# Design review: a nanobody against dTDP-4-dehydrorhamnose 3,5-epimerase

Target, a bacterial dTDP-4-dehydrorhamnose 3,5-epimerase: MSYKDFTVEKSKVFSEVLIIKPSVSIDLRGNIFTSYNKDFYTEILPEGLDFKHDKFAESKYNVLRGLHGDTKTWKLVSCVFGEIYEVVVDMRPDSPTYLKWDAWTLNSNEYSQILIPPHFINGYYVKTEKAVFHYKLAYQGGYIDANEQITVGWNASRLKIEWPCENPILQARDVK

Starting nanobody, numbered sequentially along the chain: EVQLVESGGGLVQAGGSLRLSCVASGIISNLDYAAWYRQPPGNERDWVATILKKLPLYADSVKGRFTVSRDNAKNTLYLQMNSLEPEDTATYYCWDPERGIWGQGTLVTVSS

Backbone model:
């Protein structure tokens, strides 16, 4: 099933991580697209689970945030201004892709969204002077605090992530 | 306790069809998220198809030939394989990503 405004592809690495691309209408004024449609996502998310929590993070050049995730939260992530390098890592020990990673350049020109299931961690690197990261969260019960999240250092040697940076601006929890 | 059991493998001539089943048992109530992988002899496991609730996804090598489906009443995942080719020869595994559980596998051999 597909909603006419979206194209869905899977990650080249993960069978459960989706790239969702809106259909963009372009005219002399600019462009317009559907960023979210509940009926479409109802066909993908677990029964009874809806996106109920949205967050925006504005960051300057050379900032890197992550890697973070948890065991219950679905995330739909996008870059609504600027450009970021988004990374997702599989933290499921019995998975065929355990500790493997995939990455995408997300920006406000391509409008791609990444749907990330629980047990994956993610992070991103800001490639432009400013970027605005948006994510929608779907989870049962209460929001998981940072101290209960899965946190792994951005450049942990066991992950072998190929970041397009060397010395990003980090918070302490992300250094590891 | 929670188990996935594949069946329906066998020997088939090229161009033929097989239907694989994966039955879930234990505390699993539904296979809302499930996948098929295959391991050709002497090779790594390759992804074949995934069903995310109502969204089926397929590897390029099987698109148009294979169909994944589910019967929730029987707690069973299916893989319908049509127009089989010798390159489809492999042990086929069922994967539950939510619970991190593999089945034991079922062997499919496609003769030329």
């Amino acid at each position: 099933m597909s909603y006419k405004d979206f194209t869905v592809e899977k990650s080249k690495v993960f069978s459960e991580v989706l790239i969702i691309k809106p259909s963009v209408s372009i005219d002399l004024r600019g462009n317009i697209f559907t960023s979210y449609n509940k009926d479409f996502y109802t066909e993908i998310l677990p029964e009874g689970l809806d996106f109920k929590h949205d967050k925006f993070a504005e960051s300057k050049y050379n900032v890197l945030r992550g890697l973070h995730g948890d065991t219950k939260t679905w995330k739909l992530v996008s870059c609504v201004f600027g450009e970021i390098y988004e990374v997702v890592v599989d933290m499921r020990p019995d998975s065929p892709t355990y500790l493997k990673w995939d990455a995408w350049t997300l920006n406000s020109n391509e409008y791609s969204q990444i749907l990330i299931p629980p047990h994956f961690i993610n992070g991103y690197y800001v490639k432009t002077e400013k970027a605005v990261f948006h994510y929608k969260l779907a989870y049962q019960g209460g929001y998981i605090d940072a101290n209960e999240q899965i946190t792994v250092g951005w450049n942990a040697s066991r992950l072998k992530i190929e970041w397009p940076c060397e010395n990003p601006i980090l918070q302490a929890r992300d250094v590891k | 306790e929670v188990q996935l059991v594949e069946s329906g493998g066998g020997l088939v001539q090229a161009g033929g069809s097989l239907r694989l089943s994966c039955v879930a048992s234990g505390i699993i109530s539904n296979l809302d998220y499930a996948a098929w992988y295959r391991q050709p002899p002497g090779n790594e496991r390759d992804w074949v198809a995934t069903i995310l609730k109502k969204l089926p996804l397929y590897a390029d090598s099987v698109k148009g030939r294979f169909t994944v489906s589910r019967d929730n009443a029987k707690n069973t995942l299916y893989l319908q394989m049509n127009s089989l080719e010798p390159e489809d020869t492999a042990t086929y595994y069922c994967w539950d990503p939510e619970r991190g559980i593999w089945g034991q596998g079922t062997l499919v051999t496609v003769s030329s």

All structures and changes in binding described here are computed predictions, not measurements.

## Y33D

When you put Y33D into the binder, predicted affinity falls sharply. In the starting design, Y33 of CDR1 lies against the target's P46 and W74 and hydrogen-bonds to the backbone of I44. With aspartate, the model cannot place the binder reliably. A short, charged side chain is probably a poor substitute for a ring on this nonpolar patch. The starting design remains the template, the best design so far, on which the next candidate is built.

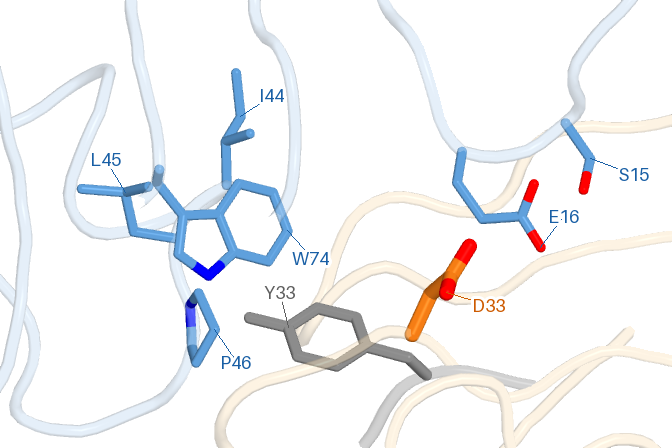
Y33D near target residues I44, P46 and W74, with the old side chain in gray, the new one in orange and the target's residues in blue. Only one of the repeated predictions is pictured each time, with dashes for its possible hydrogen bonds; some don't hold up in repeat predictions, and the text doesn't count them.

## P97E

The P97E candidate is predicted to bind the target better. In CDR3, P97 packs against the target's E16. Glutamate keeps that contact and adds a salt bridge to the target's R92, while the binder's T50 gains packing on target S15. The new charge pair plausibly outweighs the repulsion from nearby E16, though removing proline may also let the loop settle differently. P97E enters the template.

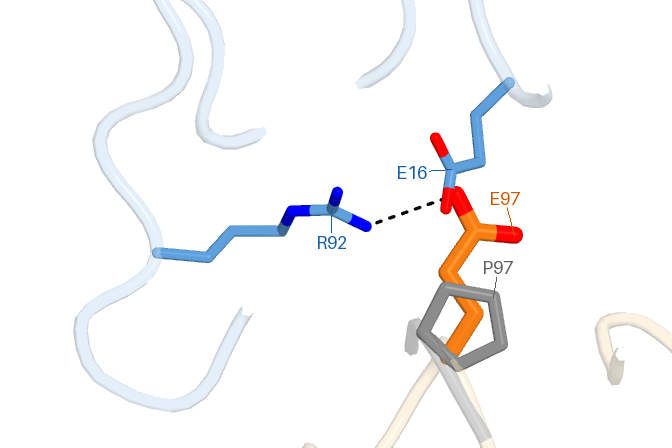
P97E with target residues E16 and R92.

## T50F and E97I

The modelled interaction suffers badly with T50F and E97I together. In the template, T50 of CDR2 hydrogen-bonds to and packs against the target's S15, and E97 pairs with the target's R92. The candidate has no dependable docked structure. Neither new side chain can make those polar bonds, and phenylalanine may be too bulky, but the loss cannot be assigned to either one. Both are dropped.

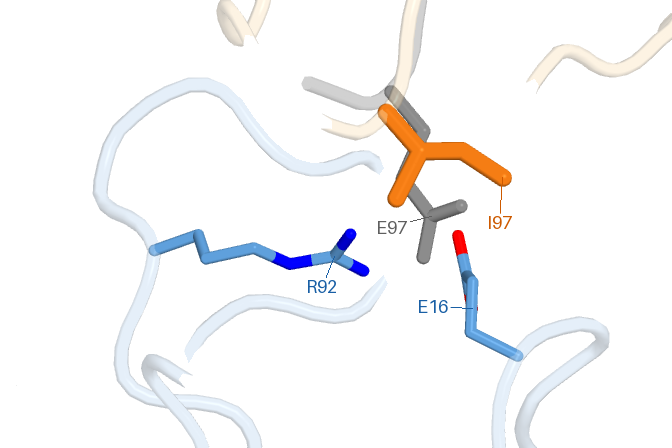
E97I with target residues E16 and R92.

## Y33R and L57V

If you make Y33R and L57V in this binder, predicted binding goes down steeply. The template's Y33 covers target P46 and W74 and bonds to the backbone of I44 and L45, whereas L57 in CDR2 only grazes target K10, S15 and L18. No reliable pose emerges for the pair. Another charge in place of the ring is the likelier cause, although L57V is not tested alone. The template stays as it is.

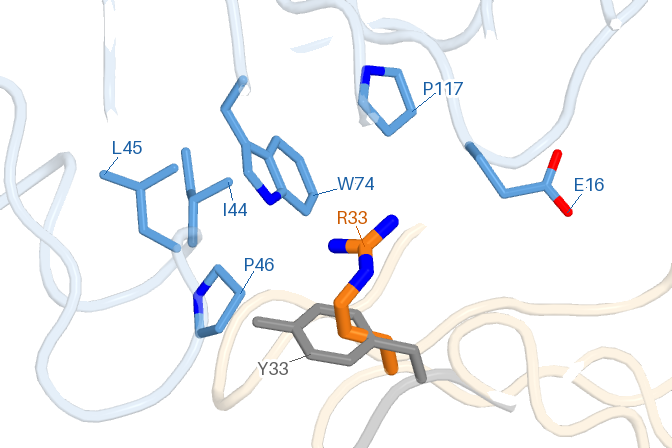
Y33R among target residues including I44, L45, P46 and W74.

## Y33H and T50N

Combining Y33H with T50N yields a binder predicted to grip the target more firmly than the template does. Histidine keeps a ring against target P46 and W74 and a hydrogen bond to the I44 backbone, giving up the one to L45. N50 bonds to the backbone of target S15, replacing threonine's contacts with that residue.

Nearby, the binder's D32 now packs on target P46 and bonds to the E47 backbone, and its K53 gains packing on E47, while its L52 loses contact with target E16. The smaller ring may let CDR1 sit closer, but this candidate cannot separate the two substitutions. Both are carried forward.

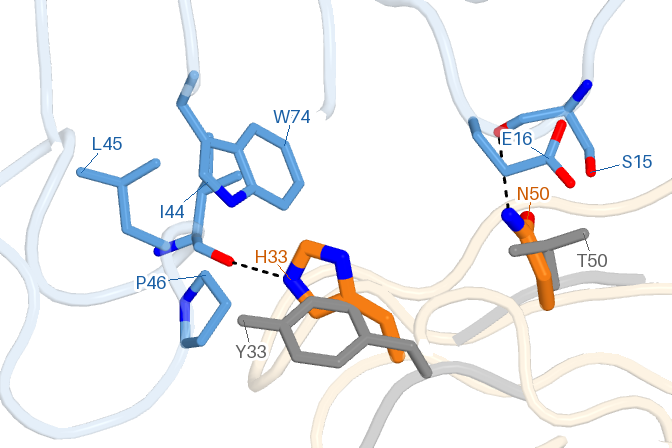
Y33H and T50N with target residues S15, I44, P46 and W74.

## W95Y

With W95Y in the binder, predicted affinity falls. W95 in CDR3 packs along the target's D94, S95 and P96 loop and hydrogen-bonds to E16. Tyrosine only brushes target E16, R92 and S95. Its single ring seems unable to span the surface that the larger indole covers, so the template keeps W95.

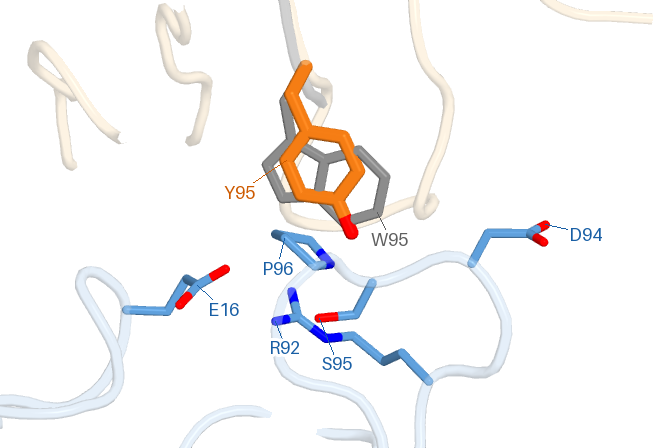
W95Y with target residues E16, R92, D94, S95 and P96.

## D32N

The D32N candidate is expected to bind less well. D32 in CDR1 packs on target P46 and hydrogen-bonds to the E47 backbone, but asparagine makes only glancing contact with E47. The binder's E97 also loses a backbone hydrogen bond with target R92, and its E98 leaves P46. New contacts from H33 to target L45 and from Y37 to target S15 do not compensate. Since the two side chains are similar in size, the carboxylate probably matters as the stronger acceptor for a backbone NH. D32 stays.

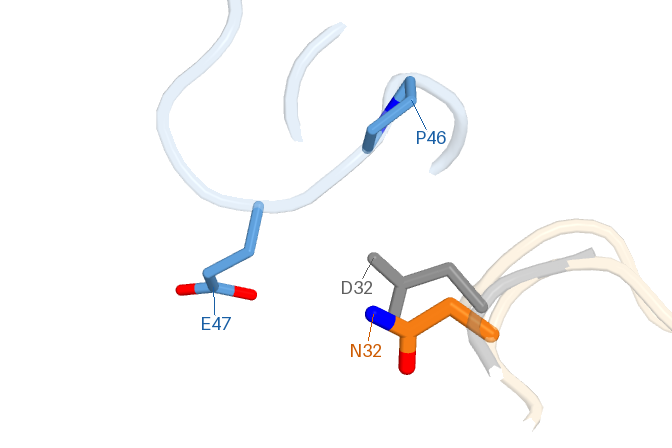
D32N with target residues P46 and E47.

## L55G

The predicted interaction suffers greatly from L55G. L55 in CDR2 packs against I44 on a target helix, and without its side chain the model finds no convincing complex. Glycine removes a hydrophobic contact and may also loosen the loop that carries the binder's K53 and K54. The template keeps L55.

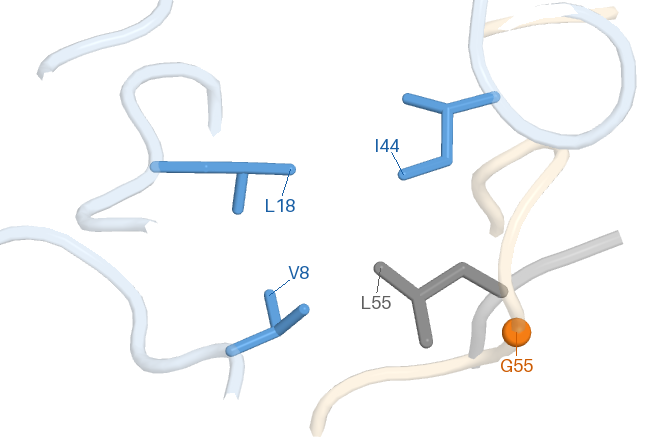
L55G, with the candidate laid onto the earlier design's pose, beside target residues V8, L18 and I44.

## D32G

If you make D32G, predicted binding drops a long way. Glycine has no side chain to reproduce D32's contacts with target P46 and the E47 backbone, and the binder's placement becomes uncertain. Along with D32N, this suggests that aspartate helps anchor CDR1, with added flexibility a possible further cost here. The substitution is not kept.

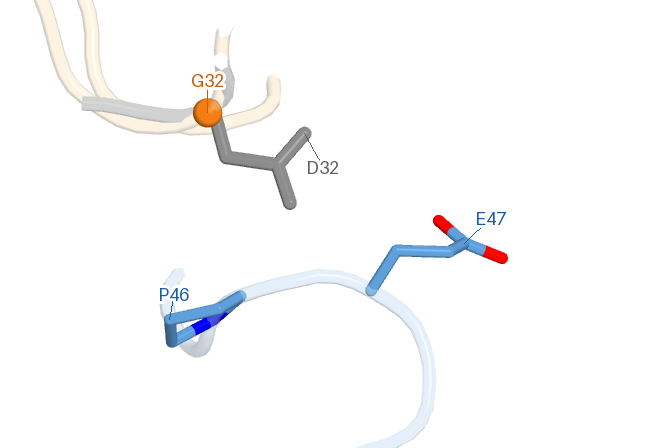
D32G with target residues P46 and E47.

## L55I

L55I yields a binder with a weaker predicted grip than the template. Isoleucine packs on the target's I44 just as leucine does, so the contacts do not explain the loss. Branching closer to the backbone may fit the loop or the surface less well. Hydrophobicity alone appears insufficient, and leucine stays.

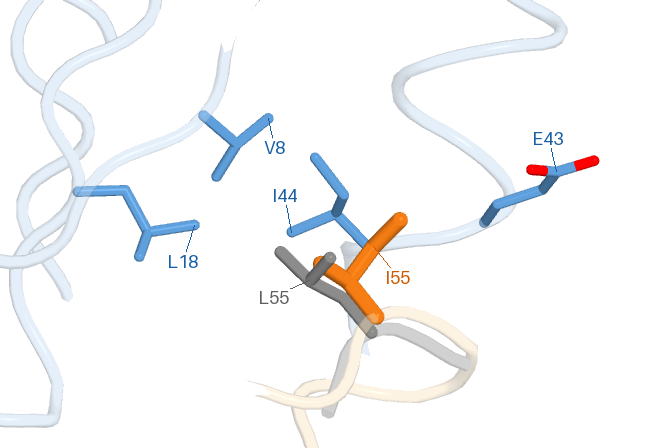
L55I with target residues V8, L18, E43 and I44.

## K53H and L55D

Putting K53H and L55D into the binder lowers predicted affinity sharply. K53 in CDR2 hydrogen-bonds to the backbone of target T42 and L45, packs along E43, I44 and E47, and forms a salt bridge with E47. The candidate cannot be docked with confidence. Histidine lacks lysine's reach and dependable positive charge, while aspartate puts a charge where L55 meets the target's nonpolar I44. Either could account for the result, and neither is kept.

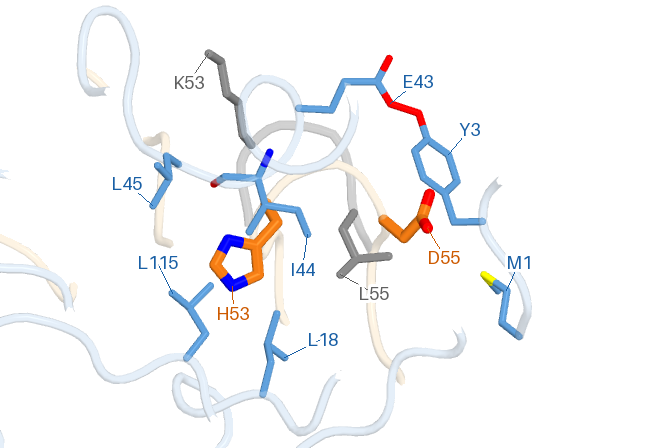
K53H and L55D, with the candidate laid onto the earlier design's pose, near target residues including L18, E43, I44 and L45.

## E98I

The E98I candidate is predicted to bind about as well as the template. Both glutamate and isoleucine at this CDR3 position pack on the target's P46. That contact seems to need only some side-chain carbon, with little preference for charge. With no clear gain, the template retains E98.

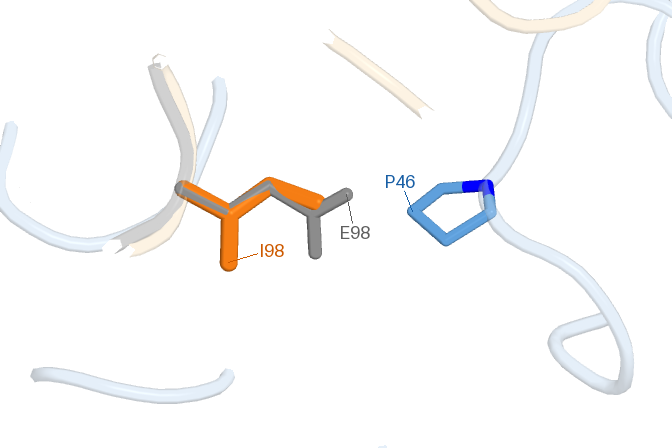
E98I with target residue P46.

## G100L

The modelled interaction benefits from G100L. G100 in CDR3 has only a marginal contact with target D94, whereas leucine reaches target R92 and H119 and packs against both. There are costs: the binder's W95 loses its hydrogen bond to target E16 and its packing on P96, and E97 loses its backbone hydrogen bond with R92. Covering a previously unused surface apparently outweighs them. L100 joins the template.

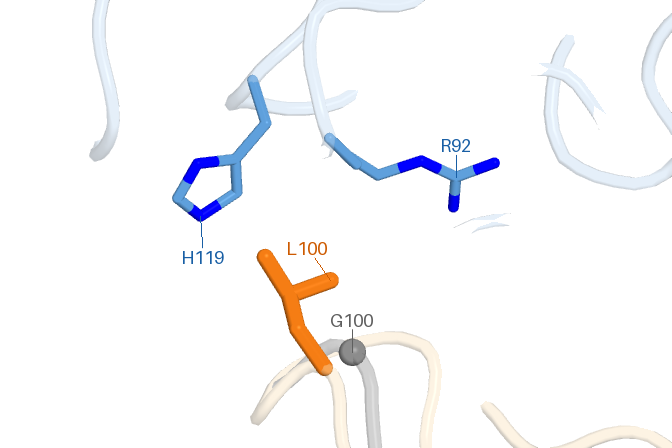
G100L with target residues R92 and H119.

## L100K

If you make L100K, predicted binding goes down markedly. Lysine still packs on target R92 and exchanges packing on H119 for a hydrogen bond, and the binder's W95 regains its bond to target E16. The likely problem is a positive charge beside R92, together with the loss of leucine's nonpolar cover. Extra hydrogen bonds need not improve a design. L100 stays.

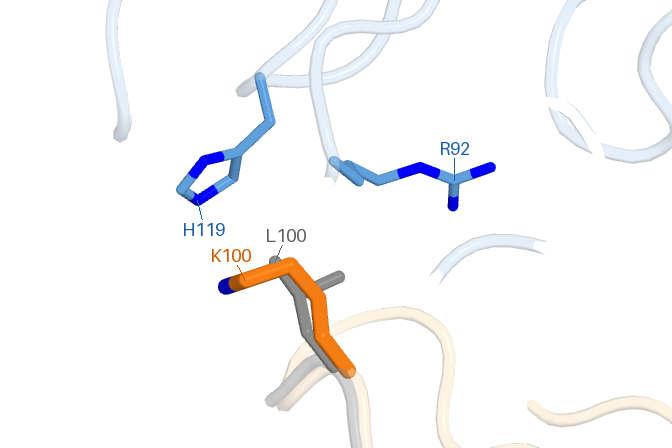
L100K with target residues R92 and H119.

## H33Y

H33Y, which restores the starting residue, yields a binder with a much weaker predicted grip. Tyrosine keeps the contacts with target I44, P46 and W74 and even regains the bond to the L45 backbone. However, the binder's D32 loses its hold on target P46 and E47, and its E98 loses P46. This reversal isolates position 33 and shows that histidine matters in the current template, probably because its smaller ring lets other binder residues reach the target. H33 stays.

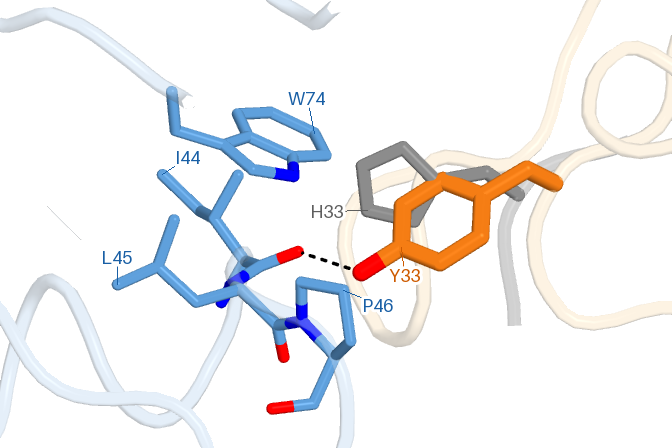
H33Y with target residues I44, L45, P46 and W74.

## H33M and E98Q

When H33M and E98Q go in together, predicted affinity falls steeply. Methionine packs on target P46 and W74 but loses the hydrogen bond to the I44 backbone, while Q98 still packs on P46. Gains elsewhere, from binder Y37, L55 and W95 to target S15, V8 and E16 respectively, do not make up the difference. Given the earlier tolerance of E98I, losing histidine's polar ring is the more likely cause, though it is not isolated. Neither substitution is kept.

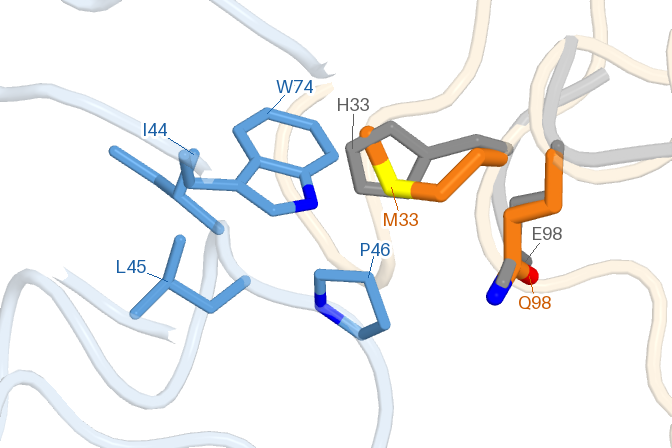
H33M and E98Q with target residues I44, L45, P46 and W74.

## L57M and E98P

The candidate carrying L57M and E98P is predicted to bind worse. Methionine turns L57's slight contacts into packing on target E9, K10 and L18, and the binder's E97 regains a salt bridge with target R92. Proline, however, leaves target P46 and only skims H119. The lost contact or a constrained CDR3 backbone may outweigh the gains, but methionine could also carry a cost. The template is unchanged.

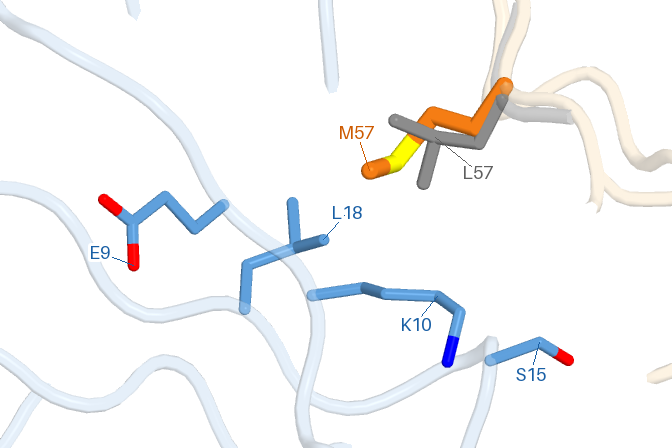
L57M with target residues E9, K10, S15 and L18.

## The resulting design

The best design carries Y33H, T50N, P97E and G100L. It is predicted to bind far better than the starting nanobody, and its interface is modelled with confidence.

Final sequence: EVQLVESGGGLVQAGGSLRLSCVASGIISNLDHAAWYRQPPGNERDWVANILKKLPLYADSVKGRFTVSRDNAKNTLYLQMNSLEPEDTATYYCWDEERLIWGQGTLVTVSS

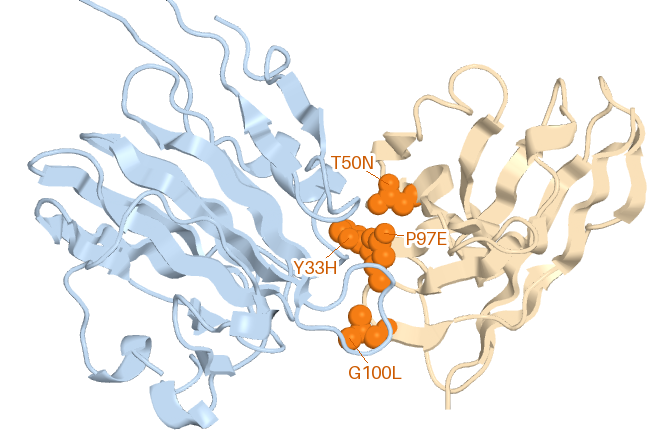
The whole final complex, with the target in pale blue, the binder in pale orange and the side chains that differ from the start as orange spheres.

## What this target wants from a binder

Around the target's T42 to E47 stretch and W74, the predictions favor a compact, hydrogen-bonding ring at binder position 33, with histidine the best tried, and aspartate at 32 to meet the E47 backbone. They favor leucine at 55 against target I44. The binder's K53 supplies a long, positive side chain for E47 and the neighboring backbone, and K54 pairs backbone to backbone with E43, though neither is tested alone.

Along the target's R92 to P96 loop and H119, the predictions favor the large ring of binder W95 and nonpolar leucine at 100. Glutamate is preferred to proline at 97, although its salt bridge with R92 is absent from the final model. Position 98 accepts glutamate or isoleucine against target P46.

The binder's N50 offers a polar contact to the target's S15 backbone, but its separate contribution is unknown. Binder Y37 and W102 cover target P96, W47 covers K10 and S15, and L52 meets L18; none of these is varied.

The predictions argue against charge or a return to tyrosine at binder position 33, glycine or even close analogues at 32 and 55, a smaller ring at 95, and a positive charge at 100. They favor preserving the fit around target P46 over collecting extra hydrogen bonds elsewhere.